User: A tyrosine on a strand of the bacterial UPF0125 protein NCTC1659_02169 meets both helices of a 65-residue minibinder.

The target is: MINIEIAYALPDKYYLKKLQVEEGTIIQAAIFQSGILQEFTEIDLRENKVGIFSRPAKLTDTVNKGDRIEIYRPLFADPKEIRRKRAEQQQKELEEQKKAEKSAKKLAKQTALSSQQSISSQE

The starting binder is: NDDDRDEEINLAFNKAVMKAIRIIEETSDILGEKGKGRLSESEKRRLFIRAYRILQKIKEAALAQ

Folding the sequences together gives this model.
Amino acid sequence: MINIEIAYALPDKYYLKKLQVEEGTIIQAAIFQSGILQEFTEIDLRENKVGIFSRPAKLTDTVNKGDRIEIYRPLFADPKEIRRKRAEQQQKELEEQKKAEKSAKKLAKQTALSSQQSISSQE
Amino acid sequence: NDDDRDEEINLAFNKAVMKAIRIIEETSDILGEKGKGRLSESEKRRLFIRAYRILQKIKEAALAQ
């Protein structure tokens, strides 16, 4: 029997569990034995990537003594969060475009004004 | 290529998040061993939320380059 850990992180909490599995156990089986899928029903091993010590791994890879299986959150785990993030990014990009346009207009206007003021100020 | 670079940045983020969990748990264990009392679950959660938020901002900045 070997000791391993399983970790899963959300933006607002994390799960870390220690368990014993038989030698030769694959990642998928270890995740199943841990009970984490009952705790976090949003985990779908077809969608969630996994790793061992922050290196990508396959569900069919065997675990070794002392390994930590890591289950990563998919990009689209929360439609409400994705929609909010997308709207936030769109607003940010719009603000940057407006800022860039204002700066360009201001620079062009100041350059033209400076040339005119230089001539006028010599009076 | 740019897709490979983004994947590396996301991997680094995932690695950093998992390191944050380790640091929180180790700090709690050390406090318990020294008789100062382990971190409560709510304190661990607050520390993790804060760490996650910072790491997410770092990832977003890196992806924007």

How do they fit together?

Reply: All structures and outcomes here come from computation, not from binding measurements. That tyrosine, target Tyr14, touches Ile21 and Glu25 on the binder's first helix and Phe48 on its second. Binder Met18 lies against target Ala7, Glu70 and Tyr72. Each variant is compared with the baseline, the best design so far.

User: What do K15E, E25I and R45Y do?

Reply: They are predicted to be damaging, and no reliable pose emerges. Likely costs are Glu25's hydrogen bond to target Tyr14 and Arg45's salt bridge to target Asp12, which the replacements cannot reproduce.

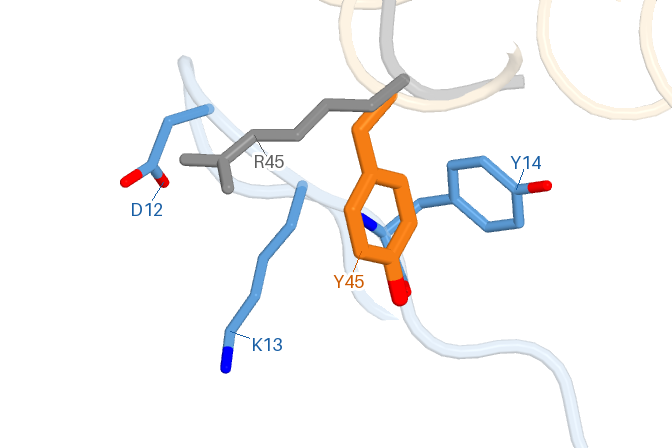
R45Y beside target Asp12, Lys13 and Tyr14, with the old side chain gray, the new orange and the target blue. Throughout, dashed lines are the polar contacts of just the one model drawn; the text counts only contacts that most of the models share.

User: And R45K, F48Y and Q56M?

Reply: These are predicted to be tolerated, leaving the baseline unchanged. Lys45 only grazes target Asp12, but Tyr48 keeps aromatic packing and hydrogen-bonds to the backbone of target Leu10, perhaps compensating. Position 56 makes no lasting contact either way.

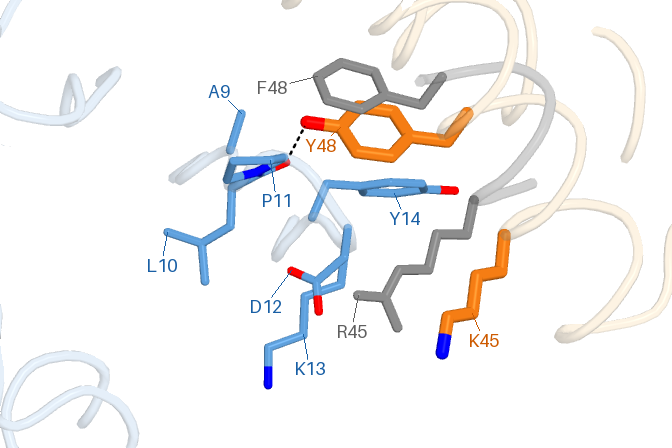
F48Y and R45K with target residues Ala9 through Tyr14.

User: What about K15T, I21P and Y52F?

Reply: This variant is predicted to be severely damaging, with no dependable pose. Proline may disrupt the first helix where Ile21 meets target Tyr14, though the other mutations could contribute.

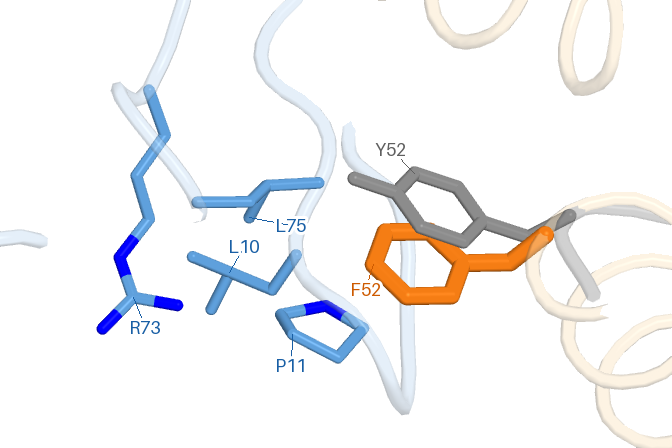
Y52F near target Leu10, Pro11, Arg73 and Leu75.

User: How do M18R, I49H and Y52V fare?

Reply: They are predicted to be very damaging, and the binder's placement becomes uncertain. Arginine brings charge to Met18's packing site, while valine probably cannot cover target Leu10 and Pro11 as Tyr52 does.

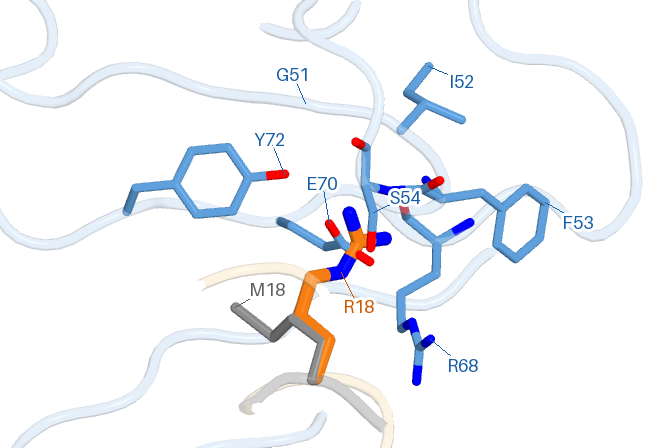
M18R, laid onto the earlier pose, near target Ser54, Arg68, Glu70 and Tyr72.

User: And K44A with Y52F?

Reply: The pair is predicted to be highly damaging. Binder Lys44 only brushes target Tyr14, and phenylalanine retains Tyr52's ring, so the old contacts do not explain why no convincing pose remains.

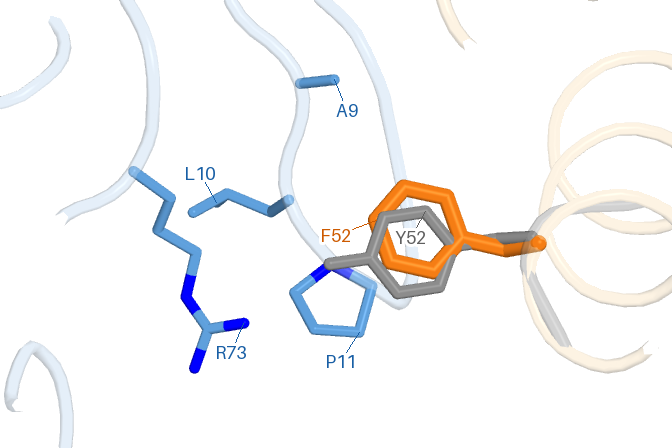
Y52F, laid onto the earlier pose, near target Leu10, Pro11 and Arg73.

User: What do S42K and A51S do?

Reply: They are predicted to be strongly advantageous, and this variant becomes the baseline. Neither second-helix position steadily touches the target, before or after. Elsewhere, binder Asn10 and Asn14 gain hydrogen bonds to the backbone of target Arg73, and binder Leu11 settles against target Tyr72. The benefit may be indirect, and neither mutation can be credited alone.

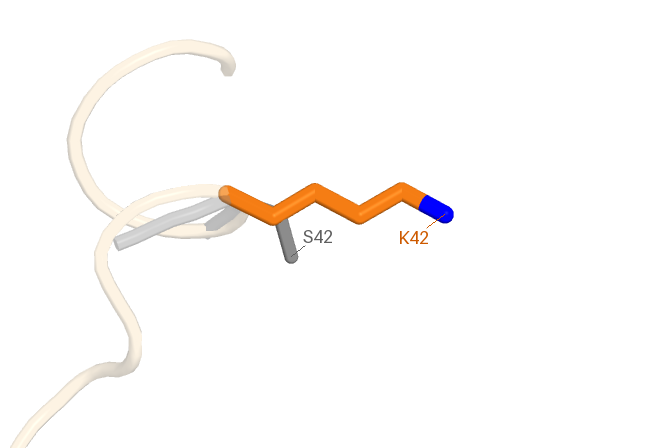
S42K, with the old binder laid onto the new pose and no target residue close enough to draw.

User: What about E7R, R22Q and F48L?

Reply: The combination is predicted to be severely damaging. Phe48 spans target Ala9, Lys13 and Tyr14, whereas leucine reaches only Tyr14, suggesting that this patch needs a broad ring. The other two positions have only marginal contacts to lose.

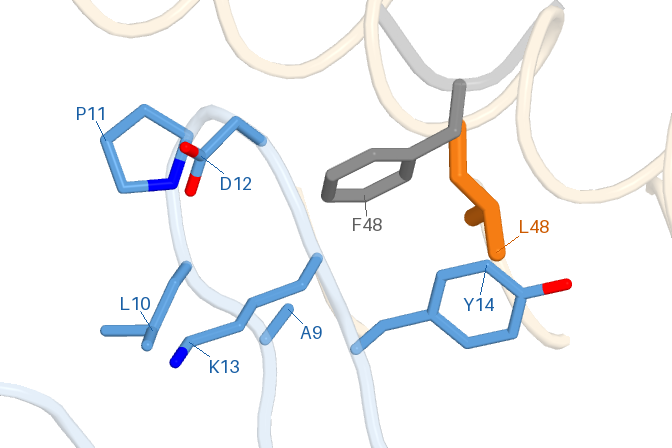
F48L with target residues Ala9 through Tyr14.

User: And K44H with Y52I?

Reply: Together they are predicted to be very damaging. Position 44 still skims target Tyr14. In this baseline, Tyr52 rests on target Leu10 and Pro11 and hydrogen-bonds to Arg73; isoleucine keeps only Pro11, a plausible source of the loss.

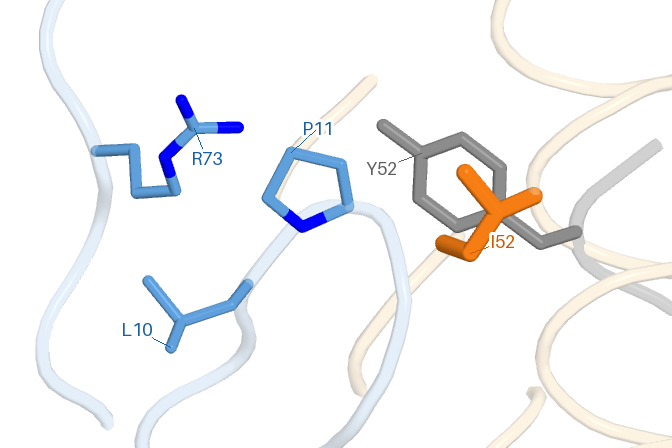
Y52I beside target Leu10, Pro11 and Arg73.

User: How do V17I, I21H and F48L fare?

Reply: They are predicted to be heavily damaging, leaving no trustworthy pose. All three alter the binder's hydrophobic surface facing target Ala9 and Tyr14, where a polar histidine and a smaller leucine may fit poorly.

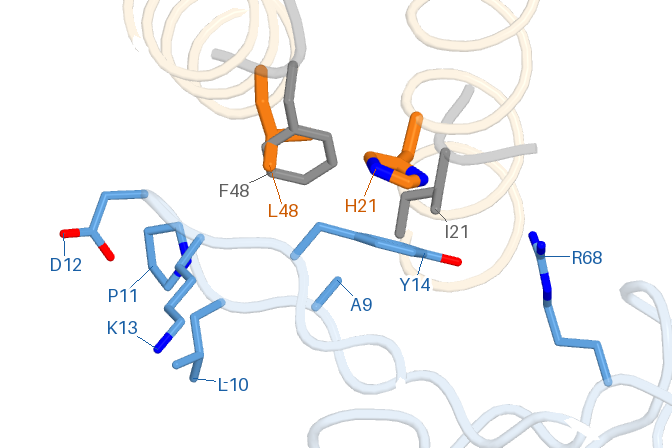
F48L and I21H near target Ala9, Lys13, Tyr14 and Arg68.

User: What about D6V, K15S and K19I?

Reply: This set is predicted to be highly damaging. Ser15 hydrogen-bonds to target Ser54 but gives up lysine's packing against Ser54 and Pro56, while positions 6 and 19 lose faint contacts. Both hydrogen bonds to the backbone of target Arg73 also vanish, possibly outweighing the new one.

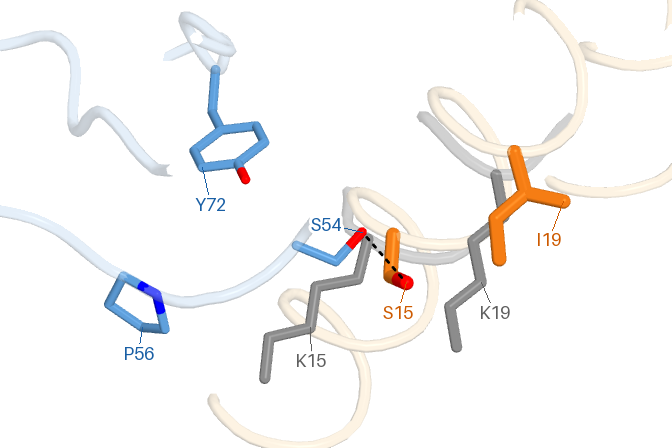
K15S and K19I near target Ser54, Pro56 and Tyr72.

User: And L11I, E25D and Y52F?

Reply: Though chemically conservative, these are predicted to be severely damaging. Ile11 loses target Tyr72, and the shorter Asp25 leaves target Tyr14 and Leu16 for a salt bridge with Arg68. Phe52 keeps its packing but lacks the hydroxyl that bonds to target Arg73. Any of these losses could matter.

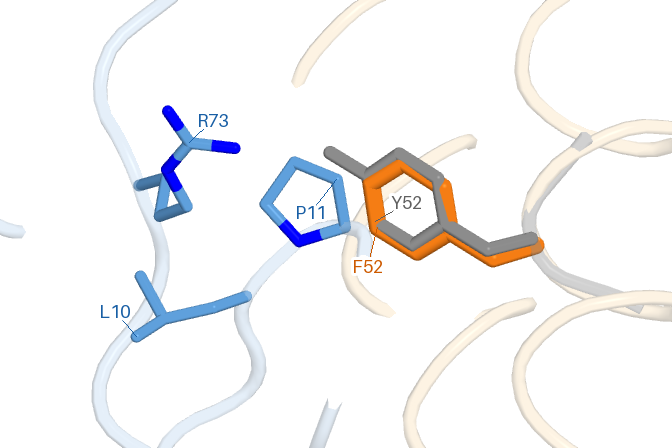
Y52F beside target Leu10, Pro11 and Arg73.

User: What do M18F, E25I and F48M do?

Reply: They are predicted to be very damaging. Phe18 touches more of the target's strands than methionine does, but Ile25 cannot hydrogen-bond to target Tyr14, Met48 retains only that tyrosine, and binder Arg45 releases target Asp12. The added packing apparently cannot compensate.

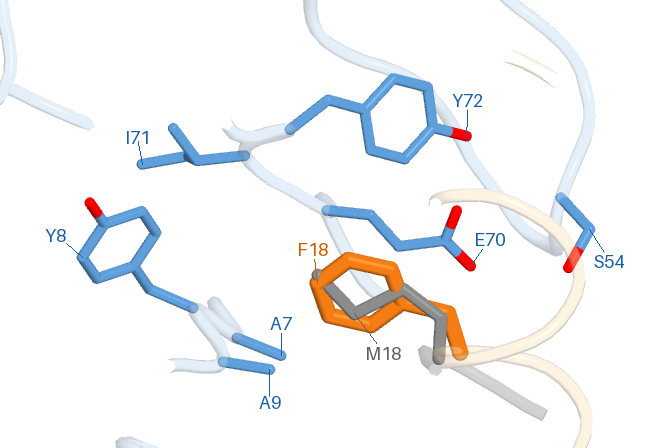
M18F among target Ala7, Tyr8, Ala9, Glu70, Ile71 and Tyr72.

User: How about K15I, I30R and E60I?

Reply: This variant is predicted to be advantageous and becomes the baseline. Glu60 sits near the similarly charged target Glu81, so isoleucine plausibly relieves repulsion while adding hydrophobic contact with target Ile82. Ile15 still lies against target Ser54, and position 30 has no steady contact. Binder Asp6 also gains packing on target Pro79 and a salt bridge with Arg83. The three mutations share the credit.

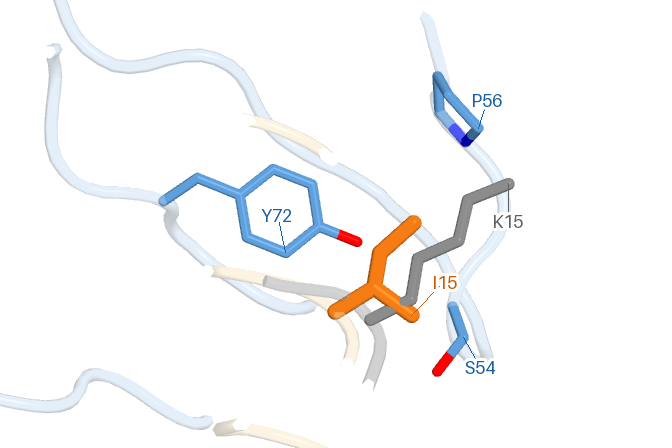
K15I near target Ser54, Pro56 and Tyr72.

User: And D6L with I15N?

Reply: The pair is predicted to be strongly damaging. Leucine forfeits Asp6's contacts, including the salt bridge. Asn15 adds a hydrogen bond to target Ser54, yet binder Asn10 loses its bond to target Arg73 and binder Leu11 leaves target Tyr72. As with serine, a small polar residue at 15 may unsettle its neighbours.

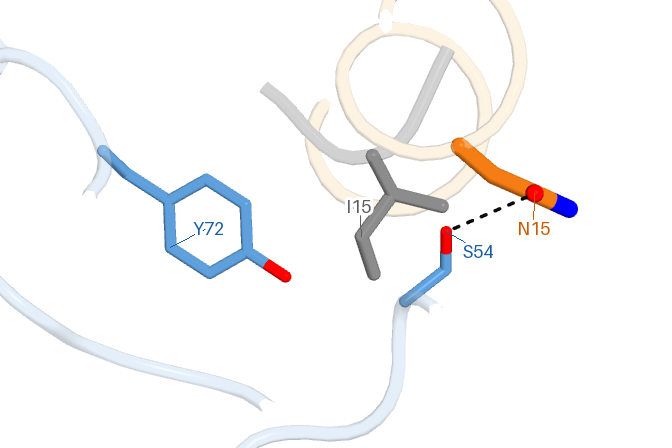
I15N beside target Ser54 and Tyr72.

User: What about F48Q and L63W?

Reply: These are predicted to be severely damaging. Trp63 keeps leucine's contacts with target Leu75, Pro79, Ile82 and Arg83 and adds Ala77. Polar Gln48, however, hardly reaches target Tyr14, making lost aromatic packing the likelier cause.

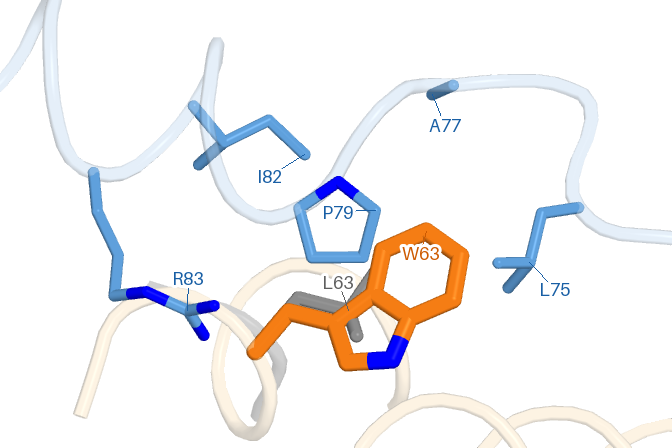
L63W among target Leu75, Ala77, Pro79, Ile82 and Arg83.

User: How do D6G and E25W fare?

Reply: They are predicted to be damaging. Trp25 still covers target Tyr14 and Leu16, but without glutamate's hydrogen bond. Gly6 cannot pair with target Arg83, and binder Arg45 loses its salt bridge too. A new one between binder Lys59 and target Glu81 seems insufficient.

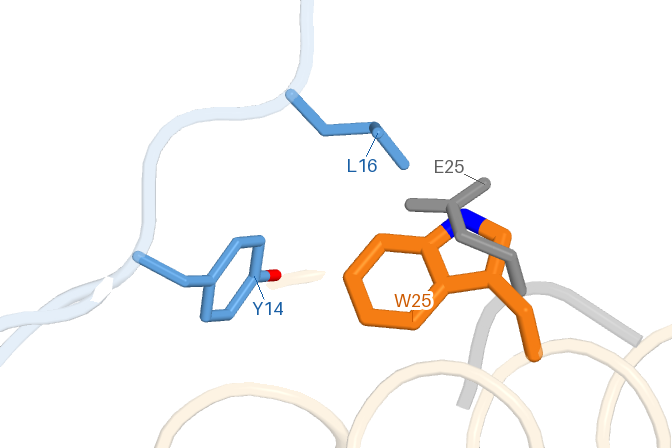
E25W beside target Tyr14 and Leu16.

User: And D2V, N14F and E25D?

Reply: This combination is predicted to be damaging. Phe14 lies against target Tyr72 and Arg73 but lacks asparagine's hydrogen-bonding amide, and Asp25 again trades target Tyr14 and Leu16 for Arg68. Val2 loses only a glancing contact. Binder Tyr52 also stops bonding to target Arg73, so lost hydrogen bonds may explain the result.

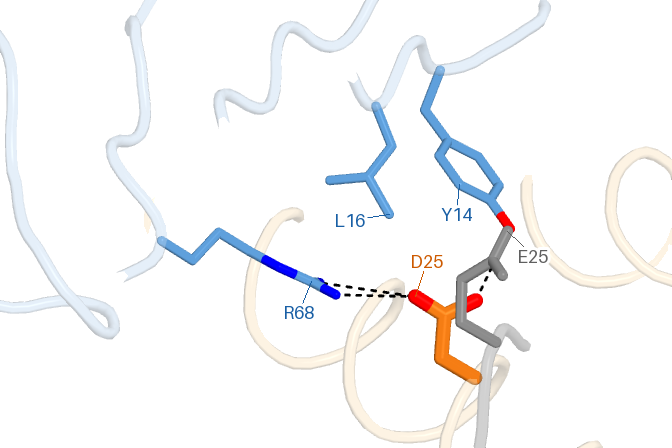
E25D near target Tyr14, Leu16 and Arg68.

User: Which design is best overall?

Reply: The baseline carrying K15I, I30R, S42K, A51S and E60I, whose predicted interface is far better than the starting one.

Its sequence is: NDDDRDEEINLAFNIAVMKAIRIIEETSDRLGEKGKGRLSEKEKRRLFIRSYRILQKIKIAALAQ

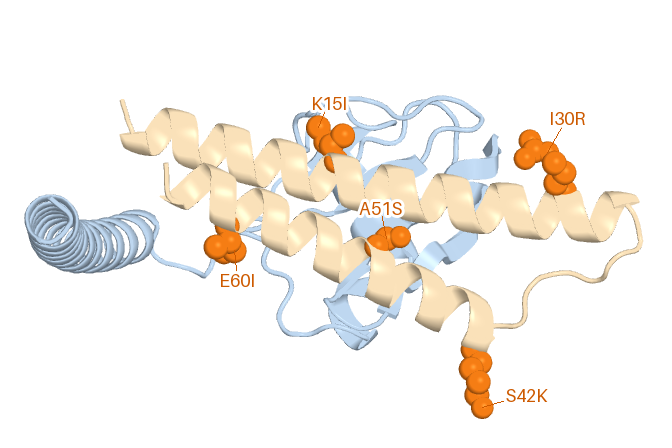
The final complex, with the target pale blue, the binder pale orange and side chains that differ from the start as orange spheres.

User: What does this target want from a binder?

Reply: The predictions favor an aromatic ring at binder position 48, with Ile21 and the long, hydrogen-bonding Glu25, around target Tyr14. They favor binder Met18 against target Ala7 and Tyr72, and binder Tyr52 linking target Pro11 and Arg73. Binder Asn10 and Asn14 supply amides for that arginine's backbone, while binder Arg45 and Asp6 complement the charges of target Asp12 and Arg83. Hydrophobic residues at binder positions 60 and 63 suit the surface around target Ile82.

Because the mutations come in groups, these preferences are inferences. The predictions argue against nonaromatic residues at 48, replacing Tyr52 or Glu25, small polar residues at 15, proline within the first helix, and extra packing gained at the expense of existing hydrogen bonds.